Engineer: The target is a bacterial antitoxin: MSDITKNLLNVDLRQGVVPISKAASSLAALIKRSQATHQPIIVTQKGYPAGVLLDVELFTALRELAERYEAERNGKSESTSAE

The starting design is a 94-residue minibinder: NNSYPDYEFTKKDIRDLAKAFKIFAVRMLPYLDEIEDQISPQDLKDLKKFLRSYKKKAIKLIKKPDQKVINALEQGFLSFFNLFLMALARKKNS

Folding the sequences together gives this model.
Amino acid sequence: MSDITKNLLNVDLRQGVVPISKAASSLAALIKRSQATHQPIIVTQKGYPAGVLLDVELFTALRELAERYEAERNGKSESTSAE
Amino acid sequence: NNSYPDYEFTKKDIRDLAKAFKIFAVRMLPYLDEIEDQISPQDLKDLKKFLRSYKKKAIKLIKKPDQKVINALEQGFLSFFNLFLMALARKKNS
């Protein structure tokens, strides 16, 4: 089973980087593509990175990783430690 | 700021971008209806209100190009996606 958060490391420079005018005019299609691939899409303004489009599954996976990292950093006890 | 040159946006350039933002708002409205079961009724209402207001601003900008207004619409477009993503996440967790 592949971890979809690895897709943050794989940005397609041709398909995964879109100027803001193109992103605006085709947002619904880009959302559907993001949902199908779980790949981030970088939105640019004048060649400068201005934002990123994520599907909600990728976003949720990232949030779960961040929550786990925060729990380990704060020393929170795990609910199961018998292993 | 070192990144962008001092070249001027023409009125045509501003108008073309404003047209793309109008298309964004016009097409997103029916798309939200396609996925209404994935968004709470309150968030759906808020997203639609945002898009209707955004559409009006884009139409005005096409008629009277203005650099400050197009910059605000660019920021608003990026903000919409954040609002949309958070709406989806809230419903998924409800």

Analyst: Every structure and outcome here is a computed prediction, with nothing measured in a lab.

Engineer: The first edit is F84V, in the binder's third helix, where F84 rests against target I31. Does this design retain, exceed or fall short of the starting design's binding?

Analyst: It is predicted to fall far short, with no reliable placement on the target. Valine is probably too short to cover I31.

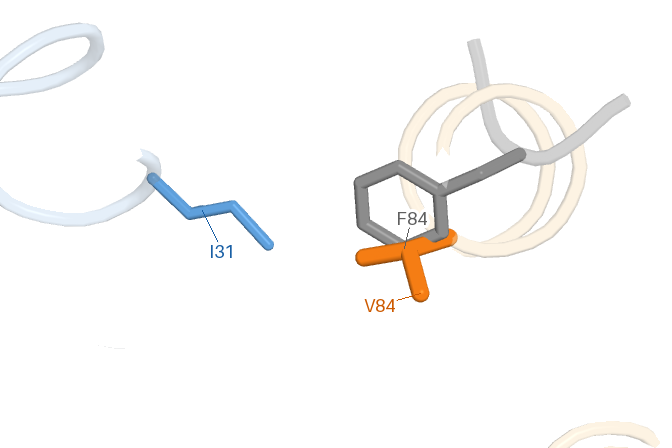
F84V beside target I31, with the old side chain gray, the new one orange and the target's residues blue. These views use one predicted model apiece and draw its polar contacts as dashes; the text goes by what most predictions agree on, which may be fewer bonds.

Engineer: Binder F81, on the same helix, touches target I31, L53 and L54. Does F81N improve or worsen binding?

Analyst: It greatly worsens predicted binding, leaving the complex uncertain. A polar amide likely suits this hydrophobic patch poorly. The start remains the working design.

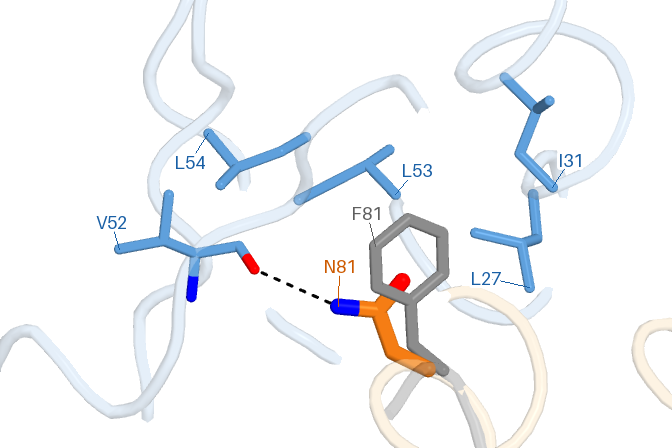
F81N among target L27, I31, V52, L53 and L54.

Engineer: Binder F21, in helix 1, meets target I20 and A24, while binder F80, in helix 3, meets target L27. Do F21V and F80L together compromise recognition?

Analyst: Yes, predicted recognition suffers badly, and no clear binding mode emerges. Smaller side chains may leave gaps, though neither edit can be blamed alone.

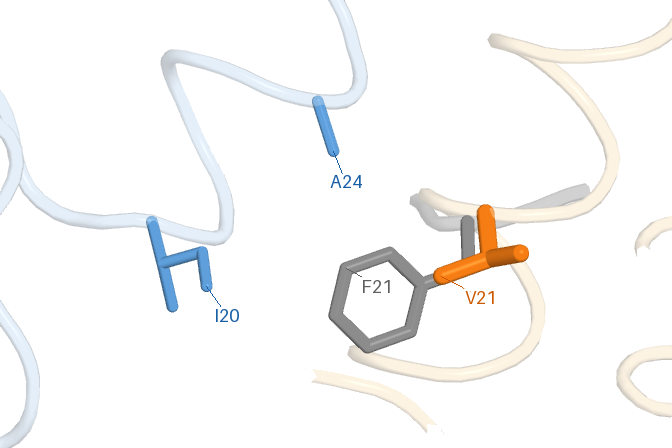
F21V laid onto the earlier design's pose, near target I20 and A24.

Engineer: Binder F24 contacts target A24 and L27, and binder L78 contacts target I20 and A50. Would a design with F24W and L78P bind less well?

Analyst: Yes, far less well in the prediction, with no dependable contacts. Proline may disrupt helix 3 and tryptophan may crowd the helix 1 interface, but their effects aren't separated.

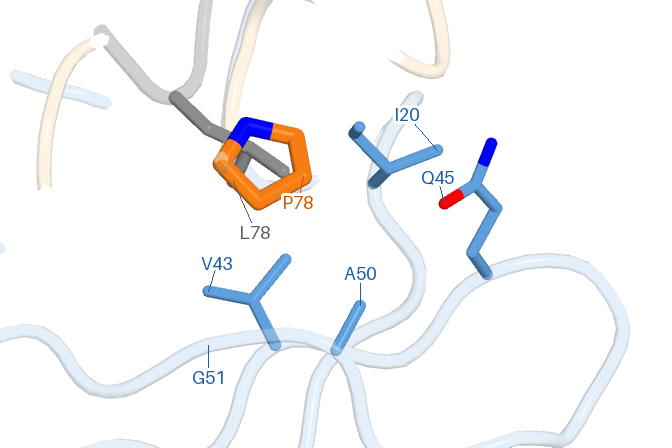
L78P with target I20, V43, Q45, A50 and G51.

Engineer: Back at binder F81, against target I31, L53 and L54, evaluate the effect of F81V on affinity.

Analyst: Predicted affinity drops sharply, and the binder's position is unresolved. Being hydrophobic seems insufficient here: valine is short, and its branching next to the backbone is unfavorable in helices.

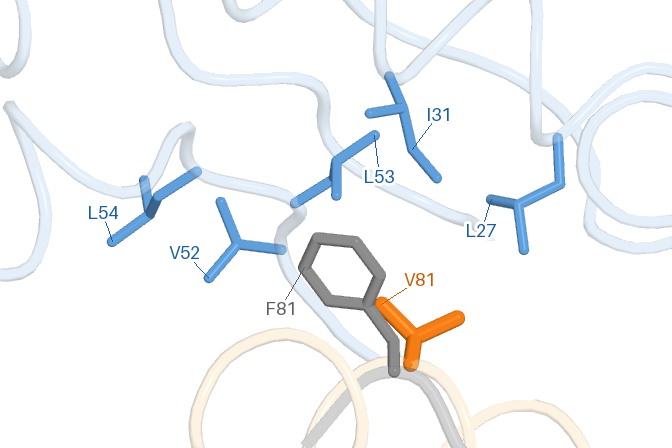
F81V among target L27, I31, V52, L53 and L54.

Engineer: In helix 3, binder F77 lies against target I20, A23, A24 and L27, while binder N93 grazes target R63. With F77D and N93M, is binding retained, exceeded or reduced?

Analyst: Computed binding is greatly reduced, without a credible bound arrangement. Burying a charge among those nonpolar residues is the likelier cause, although N93M could contribute.

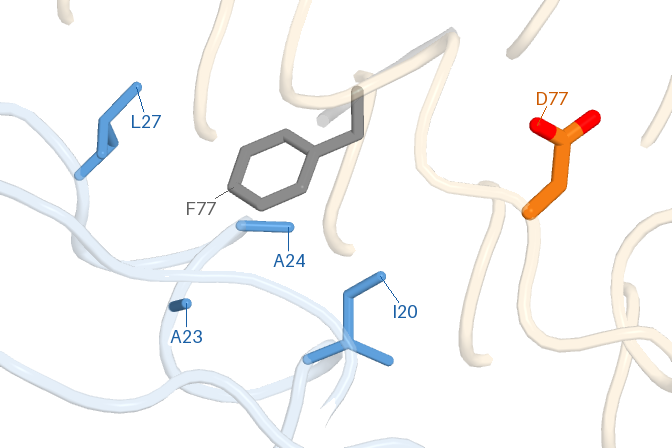
F77D overlaid on the earlier design's pose, with target I20, A23, A24 and L27.

Engineer: Binder F21 covers target I20 and A24, and binder F84 covers target I31. Does F21H with F84N improve or worsen binding?

Analyst: It worsens predicted binding severely, and no trustworthy interface remains. Both edits put polar groups against hydrophobic surface, so either could be responsible.

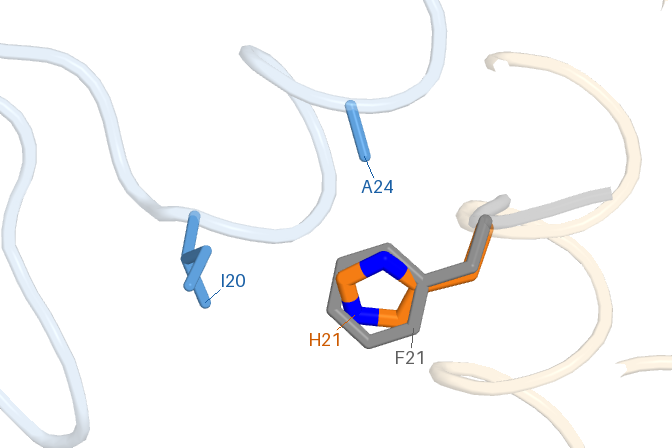
F21H beside target I20 and A24.

Engineer: Binder R27, in helix 1, hydrogen-bonds to the backbone of target S25. Does R27D compromise recognition?

Analyst: No, predicted recognition improves. The aspartate only brushes S25, while the neighboring binder M28 gains contact with target A28. Removing the long arginine may let the helix settle differently, but the contacts don't fully explain the gain. R27D joins the working design.

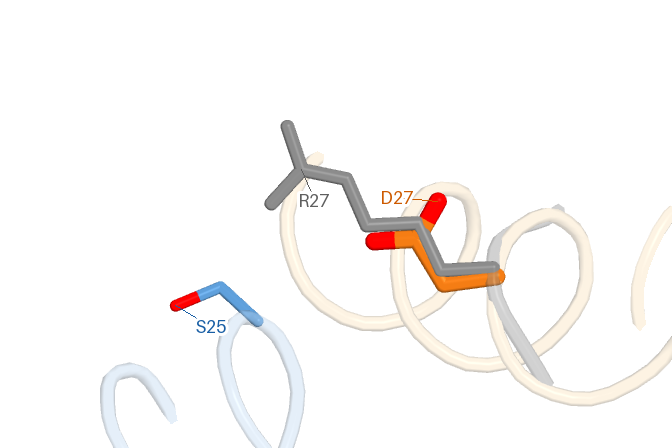
R27D beside target S25.

Engineer: Binder M28 now touches target L27, A28 and I31, and binder F21 still meets target I20 and A24. Would F21I with M28S bind less well than the working design?

Analyst: Yes, it is expected to bind far less well, and its placement is uncertain. Losing both the ring and the long methionine probably strips too much nonpolar surface from helix 1.

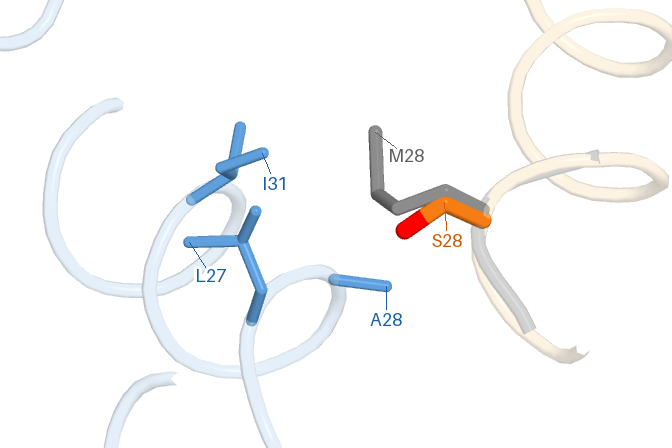
M28S laid onto the earlier design's pose, near target L27, A28 and I31.

Engineer: Binder F24 sits against target A24 and L27. How does F24I alone affect affinity?

Analyst: Modelled affinity decreases steeply, with no well-defined complex. Isoleucine is still hydrophobic, which suggests that phenylalanine's particular reach and shape matter.

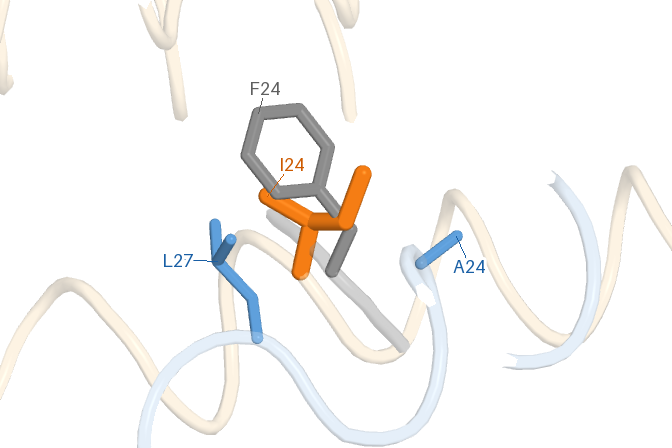
F24I beside target A24 and L27.

Engineer: In helix 1, binder L17 touches target S21, and binder I23 touches target S25. Does L17I with I23E match, exceed or fall short of the working design?

Analyst: Its predicted binding falls far short, and its contacts can't be assigned reliably. Altered branching or the new charge might disturb the fit against these serines, but the cause is unclear.

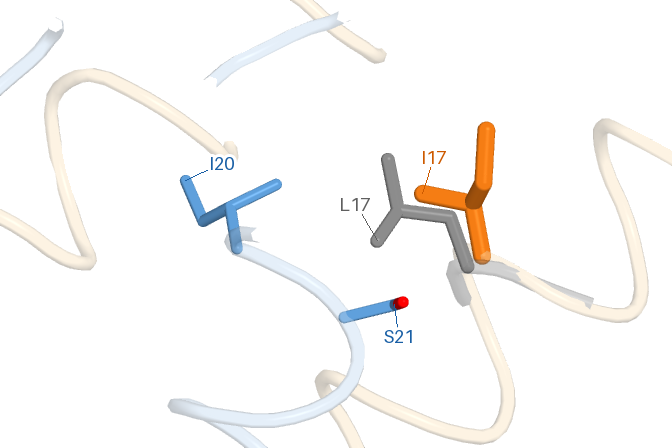
L17I overlaid on the earlier design's pose, with target I20 and S21.

Engineer: Binder F77 nestles among target I20, A23, A24 and L27. Does F77Y improve or worsen binding?

Analyst: It makes predicted binding much worse, with no convincing placement. Tyrosine adds only a hydroxyl, so this site probably lacks room or a hydrogen-bond partner for it.

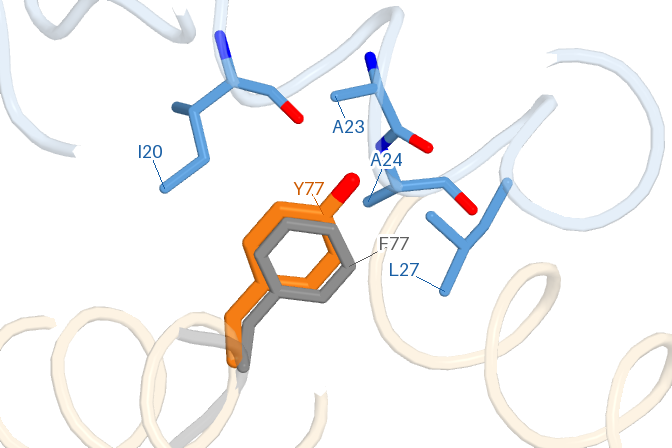
F77Y laid onto the earlier design's pose, among target I20, A23, A24 and L27.

Engineer: Further along helix 3, binder L85 contacts target V56 and F59, and binder N93 skims target T60. Do L85Y and N93W compromise recognition?

Analyst: Yes, heavily, according to the prediction. The tyrosine lies along target L53, L54, D55 and V56, leaving F59, and the tryptophan rests on target T60. Binder F81 trades target I31 for L27, V43 and V52. The added bulk may shift the helix into a poorer fit despite the new contacts.

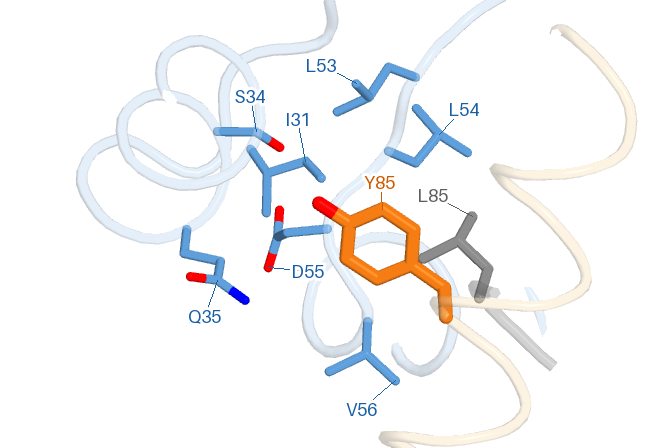
L85Y with target I31, S34, Q35, L53, L54, D55 and V56.

Engineer: Binder D27 lightly touches target S25, and binder F81 meets target I31 and L53. Would D27L with F81M bind less well?

Analyst: Yes, computed binding is far weaker, and the bound arrangement is uncertain. Leucine may undo the aspartate's benefit, or flexible methionine may fit poorly; this pair can't distinguish them.

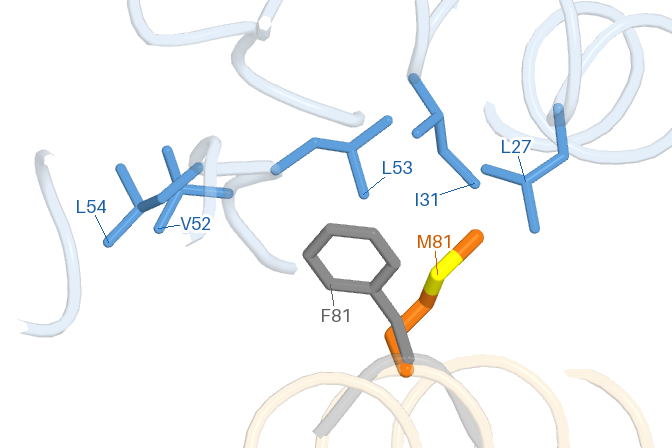
F81M overlaid on the earlier design's pose, among target L27, I31, V52, L53 and L54.

Engineer: Binder D13, in helix 1, has no consistent target contact, while binder F81 touches target I31 and L53. Evaluate the effect of D13E with F81L on affinity.

Analyst: Predicted affinity increases greatly. Binder E13 still makes no lasting contact, and binder L81 settles against target L27. Leucine is hydrophobic, favors helices and reaches further than valine, so it may fit better with less bulk than the ring. Neither edit is isolated, however, and both join the working design.

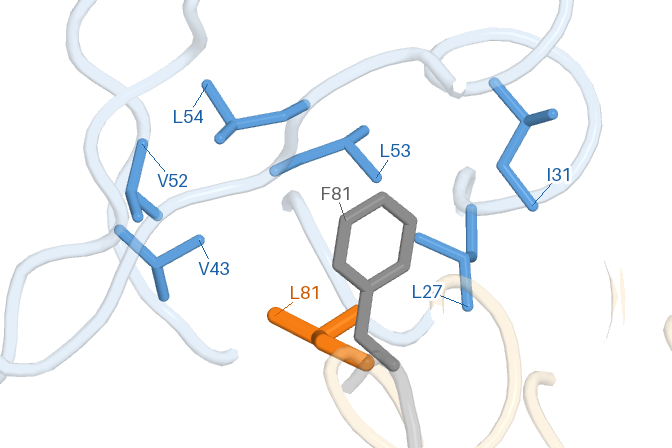
F81L among target L27, I31, V43, V52, L53 and L54.

Engineer: Binder L85 now contacts target L54, V56 and F59. Binder K92, late in helix 3, touches target V56 and T60 and forms a salt bridge with E57. Does L85F with K92E retain, exceed or fall short of the working design's binding?

Analyst: It falls far short in the prediction. The phenylalanine keeps target V56 and F59 but loses L54, and the glutamate only grazes V56. Binder M86 and A89 also lose target F59. The ring may push the helix away, and target E57 may repel the glutamate.

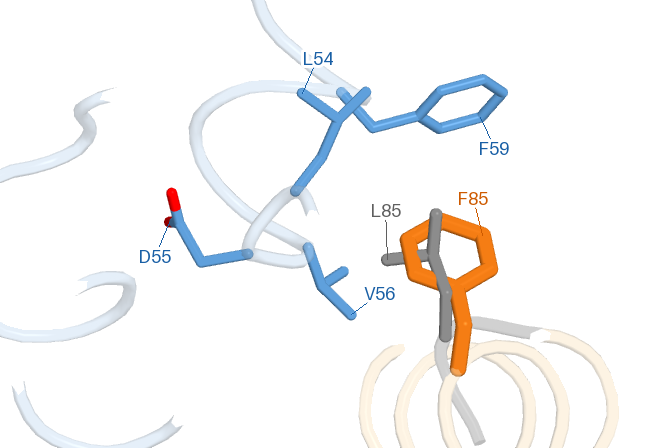
L85F beside target L54, D55, V56 and F59.

Engineer: Take that same lysine, against target V56, T60 and E57. Does K92R improve or worsen binding?

Analyst: Neither; the prediction looks neutral. Arginine keeps V56 but loses T60 and the salt bridge, suggesting that the bridge is dispensable. The working design keeps lysine.

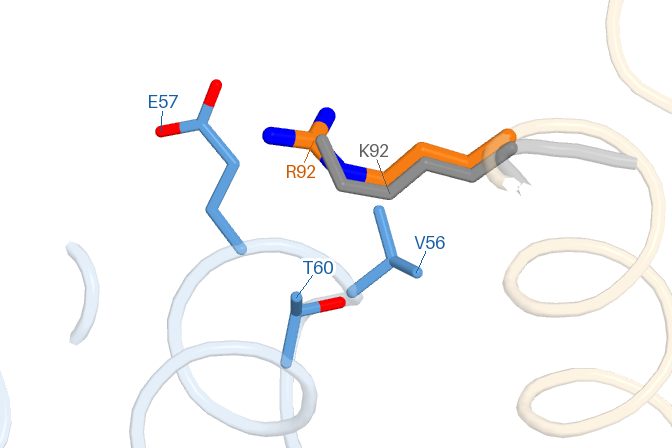
K92R beside target V56, E57 and T60.

Engineer: Binder N93, near the chain's end, makes glancing contact with target R63. Does N93S compromise recognition?

Analyst: No, predicted recognition is essentially unaffected. Serine also just brushes R63, so this position probably contributes little. Binder P5 gains contact with target Y48 without evident benefit, and the edit isn't carried forward.

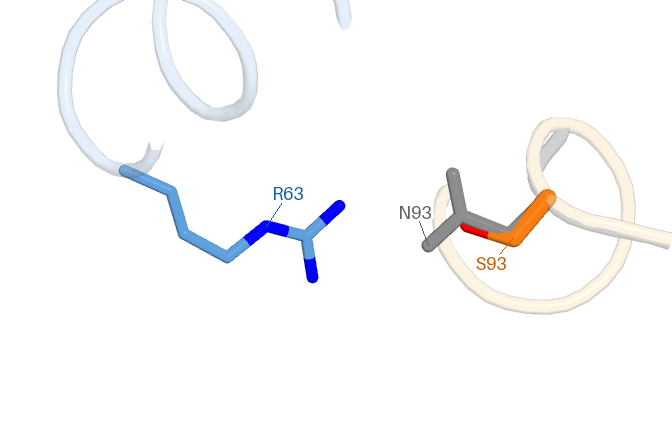
N93S beside target R63.

Engineer: Binder Y4, in the opening loop, rests on target Q45. Binder E74, in helix 3, touches target I20 and hydrogen-bonds to Q45. Would Y4F with E74S bind less well?

Analyst: No, it is expected to bind about as well. The phenylalanine only skims target A50, while the serine loses I20 but keeps the bond to Q45. The lost packing seems peripheral. Neither edit is kept.

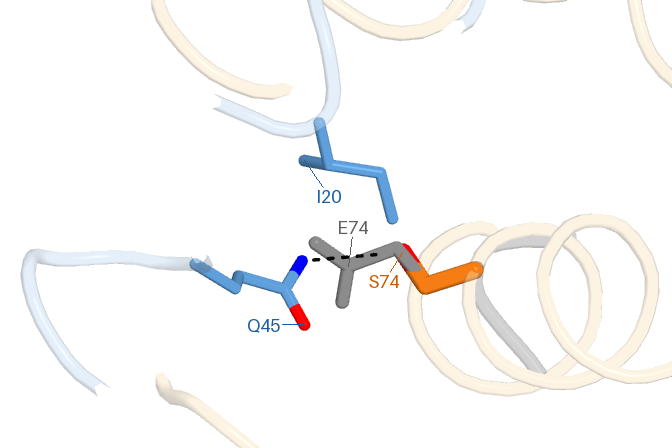
E74S beside target I20 and Q45.

Engineer: Which design ranks best overall?

Analyst: The one carrying D13E, R27D and F81L, predicted to bind far better than the start, with a confidently modelled interface: NNSYPDYEFTKKEIRDLAKAFKIFAVDMLPYLDEIEDQISPQDLKDLKKFLRSYKKKAIKLIKKPDQKVINALEQGFLSFLNLFLMALARKKNS

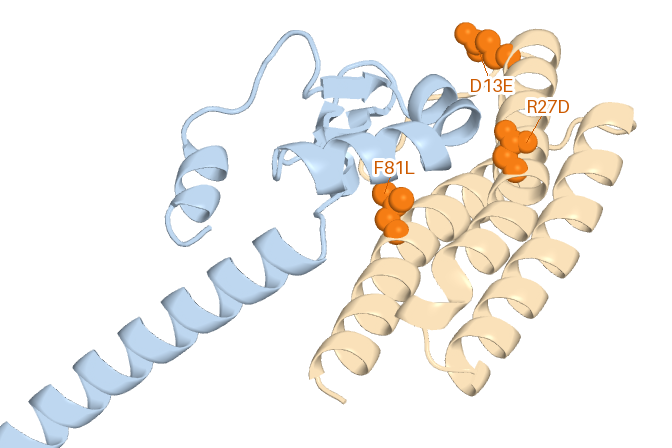
The whole final complex, with the target pale blue, the binder pale orange and the side chains changed by D13E, R27D and F81L as orange spheres.

Engineer: What does this target want from a binder?

Analyst: The predictions favor a closely fitted hydrophobic face on helices 1 and 3. Binder F24, F77 and F84 cover target I20, A23, A24, L27 and I31, and single edits support phenylalanine at each. Binder F21, M28, L78 and F80 extend that face, with L17 and I23 alongside, though their evidence comes from paired edits.

They also favor leucine at binder position 81, alongside E13, and at position 85, against target L54, V56 and F59. Aspartate is preferred over arginine at binder position 27. The edges are more tolerant, accepting lysine or arginine at 92, serine at 93, and Y4F with E74S.

The predictions argue against polar or charged groups on the hydrophobic face, and against replacing its rings with valine or isoleucine. Less certainly, since these edits come paired, they disfavor proline in helix 3, aromatic bulk at 85 and a negative charge facing target E57.